# A helical minibinder on the loops of a CP4-6 prophage protein

A surface that mixes aromatic rings with polar and charged groups poses a double problem: a partner must shield the rings from water while satisfying the polar groups it covers. The target here, the CP4-6 prophage protein of Enterobacteriaceae, offered such a site, built mostly from loops. All structures and binding effects described here were computed, not measured.

Target sequence: MSDCHPVLLPEGPFSRKQAMAATTAYRNVLIEDDHGTHFLLVIRNAEGQLRWRCWNFESDAGKQLNSYLASEGILRQ

Starting minibinder, 78 residues: GPEFKSREEVFAYFRAQLSPEDFAELEEKVKFMDKDFNKLARREGLDLKSPATQKRYLKNLANQMQLAKDDILEARAQ

Backbone model:
Amino acid sequence: MSDCHPVLLPEGPFSRKQAMAATTAYRNVLIEDDHGTHFLLVIRNAEGQLRWRCWNFESDAGKQLNSYLASEGILRQ
Amino acid sequence: GPEFKSREEVFAYFRAQLSPEDFAELEEKVKFMDKDFNKLARREGLDLKSPATQKRYLKNLANQMQLAKDDILEARAQ
Repeated sequence: MSDCHPVLLPEGPFSRKQAMAATTAYRNVLIEDDHGTHFLLVIRNAEGQLRWRCWNFESDAGKQLNSYLASEGILRQ
Repeated sequence: GPEFKSREEVFAYFRAQLSPEDFAELEEKVKFMDKDFNKLARREGLDLKSPATQKRYLKNLANQMQLAKDDILEARAQ
């Protein structure tokens, strides 16, 4: 049984290590357009449709991600 | 954090905080930033000439450089 606590990132820009914590915890969170130190983080629904994307360097990237995880995130089993 | 008026100001800000060797590594780590900001701008329909877009670019560049600086300094501490 997975831990019920959500993965929360800082509200601002986030690192690859922080993004990997989210991709590990949620099966529908993916890293795309990956250049190492910057990349897109993406949430897709069960049908594969894009629900959200954001470059990790945006000033409110973590705030956006935390909000979408709460509504769209699908925890790994 | 500082508000920047030009790309040169962002680079000078980080250059002052790092050794020449670490700053060269920073430059390498962020070398694709302009290309990827242009992708962002195309996807969002941003006017690259507008003051708002320029401000967002400089903030995003500074954010990325801070992330890269943190990575460099963390790696050196290990």

In the starting model, the binder's helix 2 lay against target His35, His38 and Trp55. Helix 3 met target Glu58, Ser59 and the loop from Pro13 to Ser15. Both helices reached target Thr37 and Phe57. Each mutant was made from the best design so far and compared with it.

## The charged residues

One would expect the mutant with leucine in place of Arg43, on helix 2, to bind more weakly than the starting design. Arginine had packed against target Arg53 despite their like charges, whereas leucine scarcely reached it. Binder Gln64 also shifted a hydrogen bond from target Thr37 to His38. Removing an apparent repulsion was not enough to help, and arginine stayed.

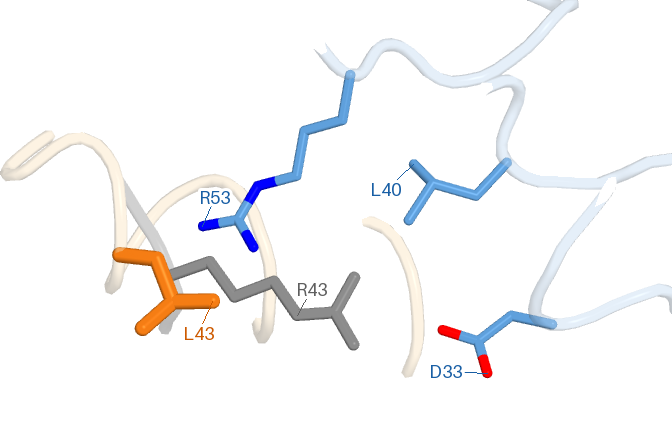
Leucine (orange) in place of binder Arg43 (gray), with target Asp33, Leu40 and Arg53 in blue. Dashes in these pictures mark polar contacts in a single prediction; the text goes by what most predictions agree on, which may be fewer bonds.

Alanine in place of Arg56, on helix 3, gave a binder predicted to be far looser. Arginine had formed a salt bridge with target Glu58, which a methyl group cannot do. The mutant could not be placed reliably on the target, so its contacts were unknown, but the result suggested that this ion pair anchored the helix.

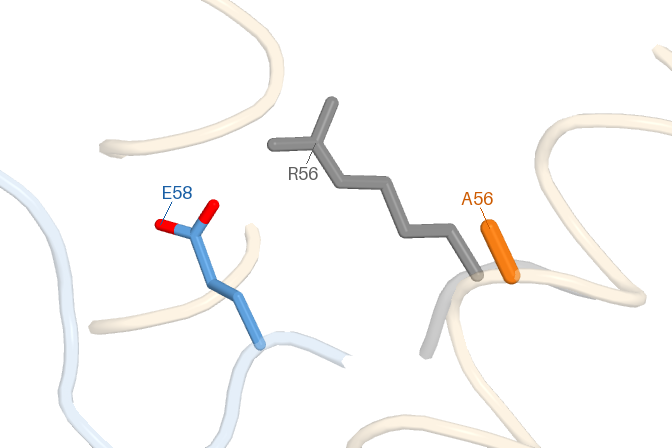
Alanine in place of binder Arg56, with target Glu58.

## Helix 3 and the target's N-terminal region

When valine was introduced in place of Asn63, the modelled complex was weaker. Valine preserved the packing against target Pro13 and Phe57 but lost the amide's hydrogen bonds to Ser59 and the Phe57 backbone. New contacts elsewhere, including a hydrogen bond from binder Lys59 to target Ser59, apparently did not compensate.

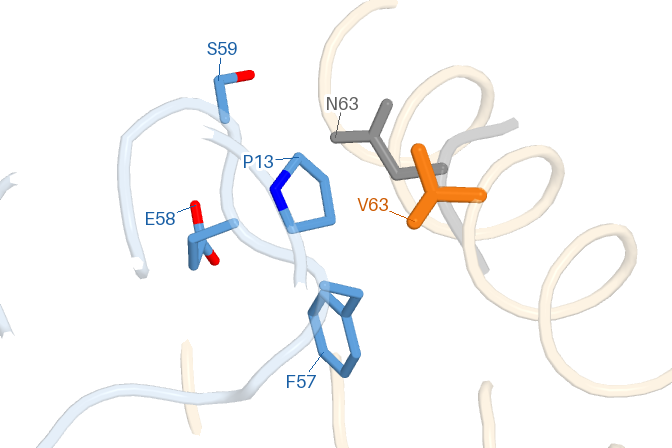
Valine in place of binder Asn63, with target Pro13, Phe57, Glu58 and Ser59.

With phenylalanine in place of Leu67, the interaction lost predicted strength. Leucine had rested on target Phe14 and Ser15, and the ring reached Pro13 as well. However, binder Asn63, one turn away, lost its hydrogen bond to target Ser59, so the added bulk may have disturbed a polar neighbour.

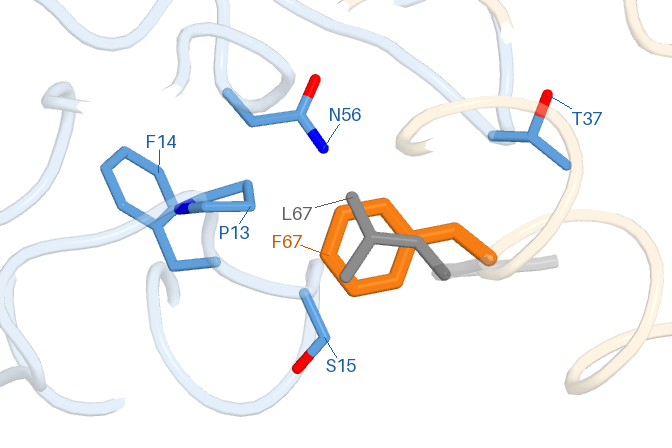
Phenylalanine in place of binder Leu67, with target Pro13, Phe14 and Ser15.

One would expect tryptophan in place of Glu74 to weaken binding greatly. Glutamate had only grazed target Lys17, and the mutant yielded no dependable model of the complex. A lost long-range attraction or the bulk of the indole might have mattered, but so slight a contact did not explain so large an effect. The starting design remained the best so far.

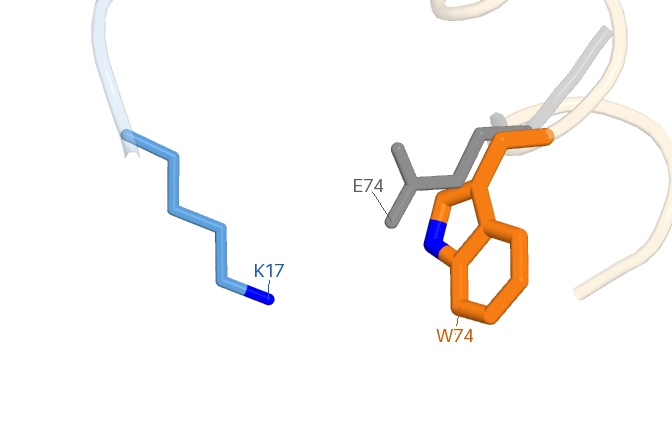
Tryptophan in place of binder Glu74, laid onto the earlier design's pose, with target Lys17.

## Helix 2 and the aromatic rings

Phenylalanine in place of Met33 gave a binder predicted to be tighter. Both side chains packed against target Phe57, and in the mutant binder Asn60 also pressed against target Glu58. A flat, rigid ring plausibly matched its aromatic partner better than a flexible thioether did. The substitution was carried forward.

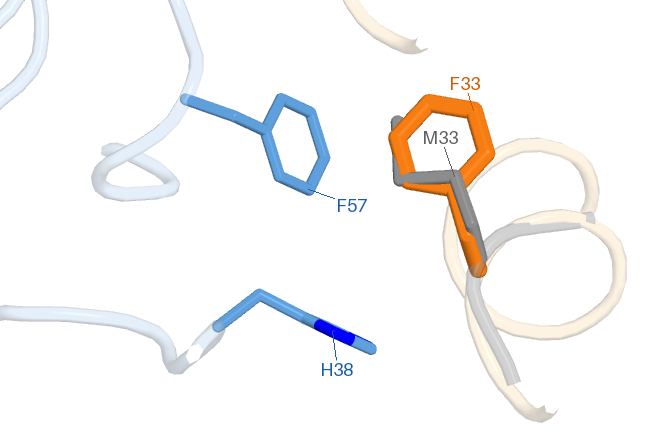
Phenylalanine in place of binder Met33, with target His38 and Phe57.

When tyrosine was introduced in place of binder Leu40, the computed complex was far weaker than that of the Phe33 design. Leucine had touched target Trp55 and Phe57; tyrosine kept Trp55 but traded Phe57 for Glu58. Binder Asn60 lost both its packing and its hydrogen bond with that glutamate, suggesting that the phenol had intruded on the pair.

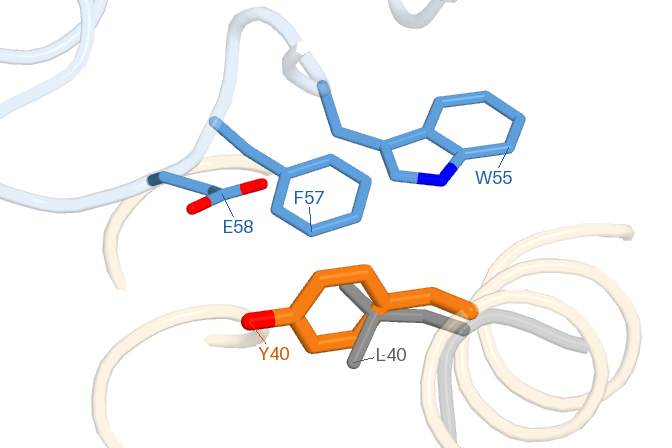
Tyrosine in place of binder Leu40, with target Trp55, Phe57 and Glu58.

The interaction lost much of its predicted strength with glutamate in place of Asp36. Aspartate had hydrogen-bonded to target His35 and His38 while packing against His38 and Trp55. Glutamate kept only the packing against His38. Since the charge was unchanged, the extra methylene probably carried the carboxylate out of position, as hydrogen bonds depend closely on distance and angle.

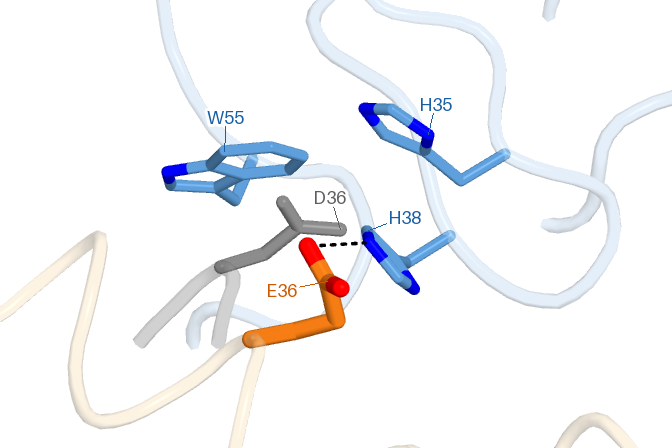
Glutamate in place of binder Asp36, with target His35, His38 and Trp55.

## Helix 3 beside the target's serines

One would expect phenylalanine in place of Leu67, this time alongside Phe33, to give much weaker binding than the best design so far. Leucine and phenylalanine both contacted target Pro13, Phe14 and Ser15, so the ring found no new partner. Binder Asn63 again lost its hydrogen bond to target Ser59, supporting the idea of crowding, and binder Leu40 slipped off target Phe57.

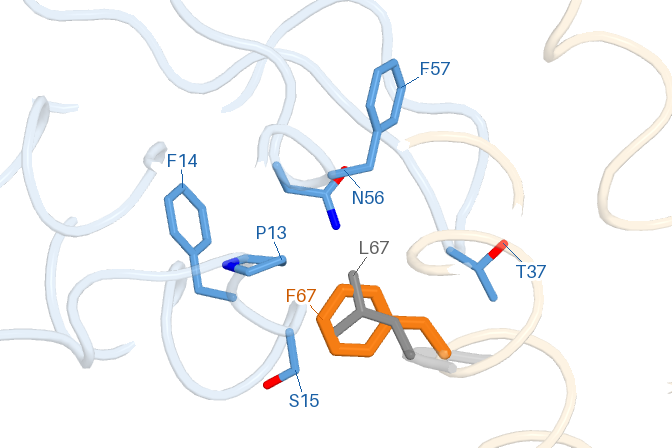
Phenylalanine in place of binder Leu67, with target Pro13, Phe14, Ser15 and Phe57.

Asparagine in place of Lys59 left predicted binding about level with the best design so far. Both side chains merely brushed target Ser59, so neither length nor charge seemed to matter much here. Lysine was retained.

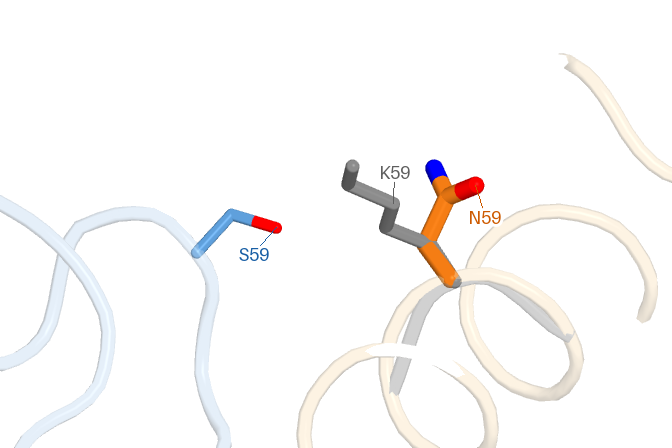
Asparagine in place of binder Lys59, with target Ser59.

## Between target Phe57 and His38

When valine was introduced in place of Phe33, the modelled complex was weaker. The ring had lain against target Phe57, while valine made no lasting contact with the target. Methionine and phenylalanine had both spanned this gap, and valine was presumably too short, although it too is hydrophobic.

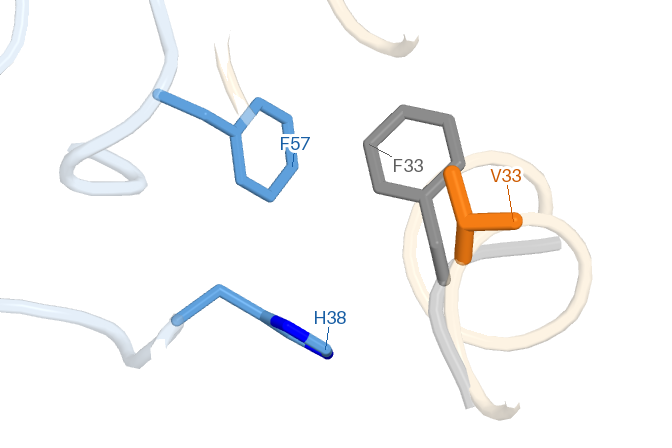
Valine in place of binder Phe33, with target His38 and Phe57.

With methionine in place of Gln64, on helix 3, the interaction gained predicted strength. Glutamine had hydrogen-bonded to target Thr37 and packed against Thr37 and His38. Methionine gave up the hydrogen bond and settled against His38 and Phe57. An amide pays a price for leaving water, so a nonpolar chain of similar length probably suited the space between these rings better. Met64 joined Phe33 in the best design so far.

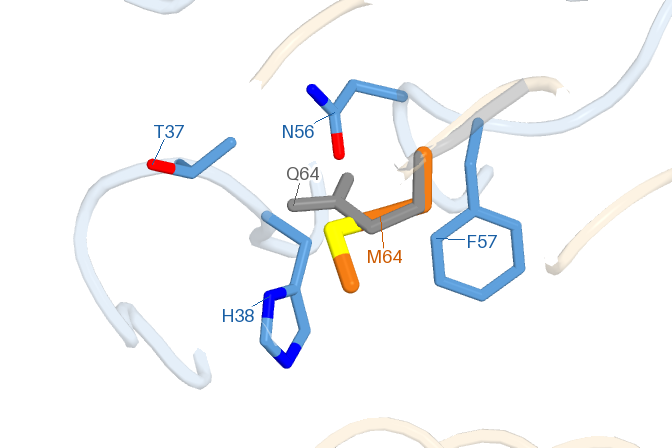
Methionine in place of binder Gln64, with target Thr37, His38, Asn56 and Phe57.

One would expect the mutant with serine in place of Val30, on helix 2, to bind about as tightly as that design. Valine had only skimmed target His38, and serine did the same at Thr37. Elsewhere, binder Lys29 and Ala68 gained packing against target Thr37, while salt bridges to target Asp33 disappeared. The position seemed peripheral, and valine stayed.

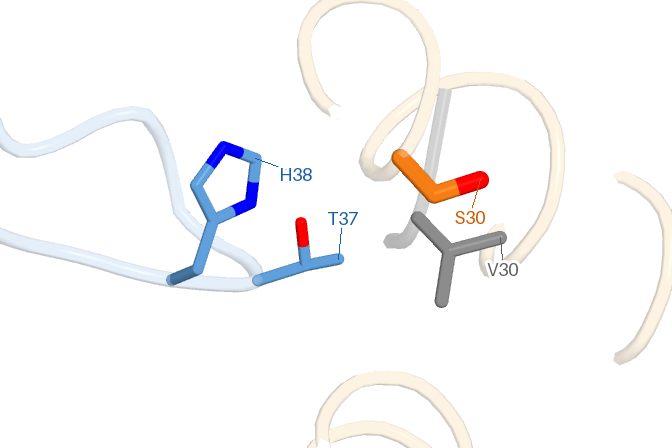
Serine in place of binder Val30, with target Thr37 and His38.

## Helix 2 along the target's strands and histidine loop

Tryptophan in place of binder Leu40 gave a complex predicted to be looser. The indole kept leucine's contact with target Trp55 and reached the target's Leu40 and Arg53, but left Phe57. Binder Arg43 lost its packing on target Arg53, and it and binder Lys39 lost salt bridges to target Asp33. Like tyrosine, this ring seemed to win contacts by displacing others, and it was not kept.

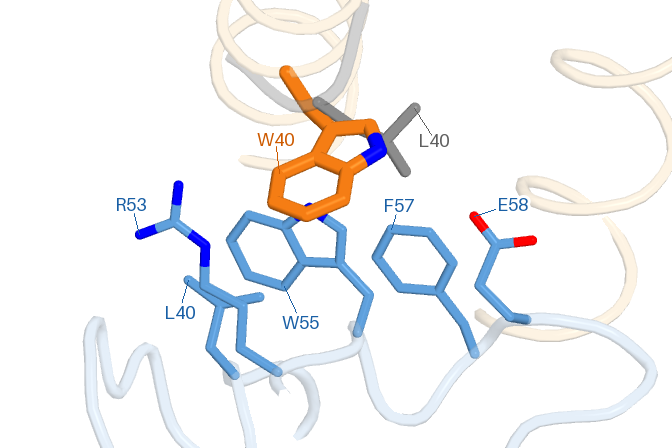
Tryptophan in place of binder Leu40, with target Leu40, Arg53, Trp55 and Phe57.

When isoleucine was introduced in place of Phe32, the computed complex was tighter. Phenylalanine had packed against target His35 alone, whereas isoleucine met both His35 and His38. Binder Lys29 gained a hydrogen bond to the target's His35 backbone and, with binder Ala68, packed against target Thr37. The smaller side chain may have let the loop sit closer, outweighing lost contacts with target Asp33 and Pro13. Ile32 was carried forward.

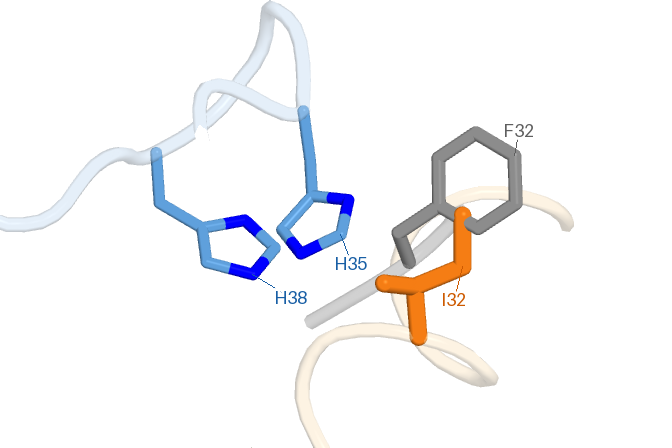
Isoleucine in place of binder Phe32, with target His35 and His38.

With serine in place of Arg43, the interaction roughly kept the predicted strength of the best design so far. Serine had no persistent target contact, so the packing and the like-charge approach to target Arg53 vanished together, perhaps offsetting each other. Arginine was retained but appeared dispensable. The contacts did not explain why leucine had fared worse in the starting design.

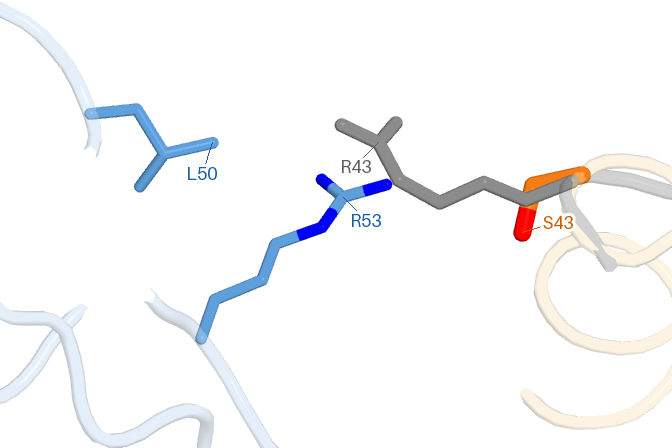
Serine in place of binder Arg43, with target Leu50 and Arg53.

One would expect the mutant with leucine in place of Asp36 to bind far more weakly. Leucine packed against target His35, His38 and Trp55 but could not replace aspartate's hydrogen bonds to the histidines. Binder Lys29 also lost its hold on target His35 and Thr37, although new polar contacts formed elsewhere. Together with the glutamate mutant, this suggested that neither similar size nor the same charge was sufficient.

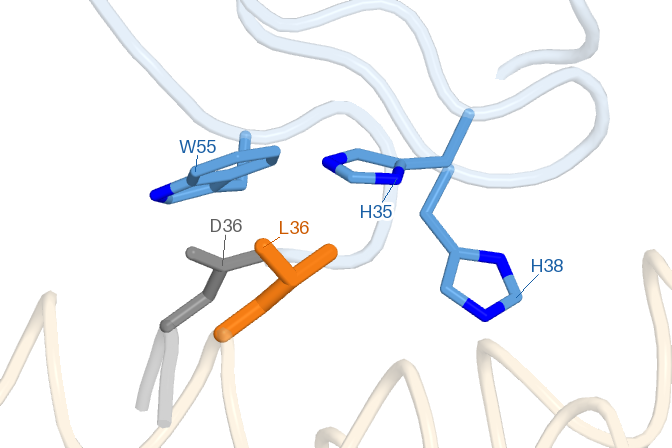
Leucine in place of binder Asp36, with target His35, His38 and Trp55.

## The interface as a whole

The best design overall carried isoleucine in place of Phe32, phenylalanine in place of Met33 and methionine in place of Gln64. It was predicted to bind far better than the starting design, and its interface was modelled with confidence.

Final sequence: GPEFKSREEVFAYFRAQLSPEDFAELEEKVKIFDKDFNKLARREGLDLKSPATQKRYLKNLANMMQLAKDDILEARAQ

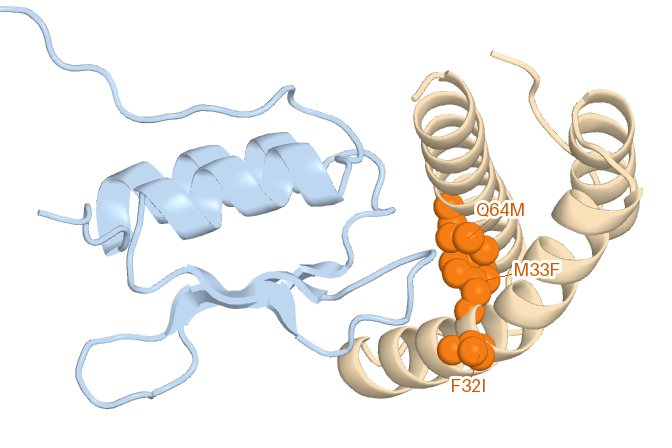
The whole final complex, with the target in pale blue, the binder in pale orange and the side chains that differ from the start as orange spheres.

The predictions favored a binder that fitted nonpolar side chains to the target's rings: an aromatic residue at position 33 against Phe57, a flexible methionine at 64 between His38 and Phe57, and a compact branched residue at 32 against His35 and His38. They also favored keeping well-placed polar groups, namely binder Asp36 for the target's histidines, Arg56 for target Glu58, and Asn63 for target Ser59 and the Phe57 backbone.

Binder positions 30 and 59 tolerated the polar replacements tried, and 43 tolerated serine, though leucine there fared worse. The predictions argued against aromatic rings in place of the leucines at 40 and 67, tryptophan at 74, a short side chain at 33, and lengthening or removing the carboxylate side chain at 36.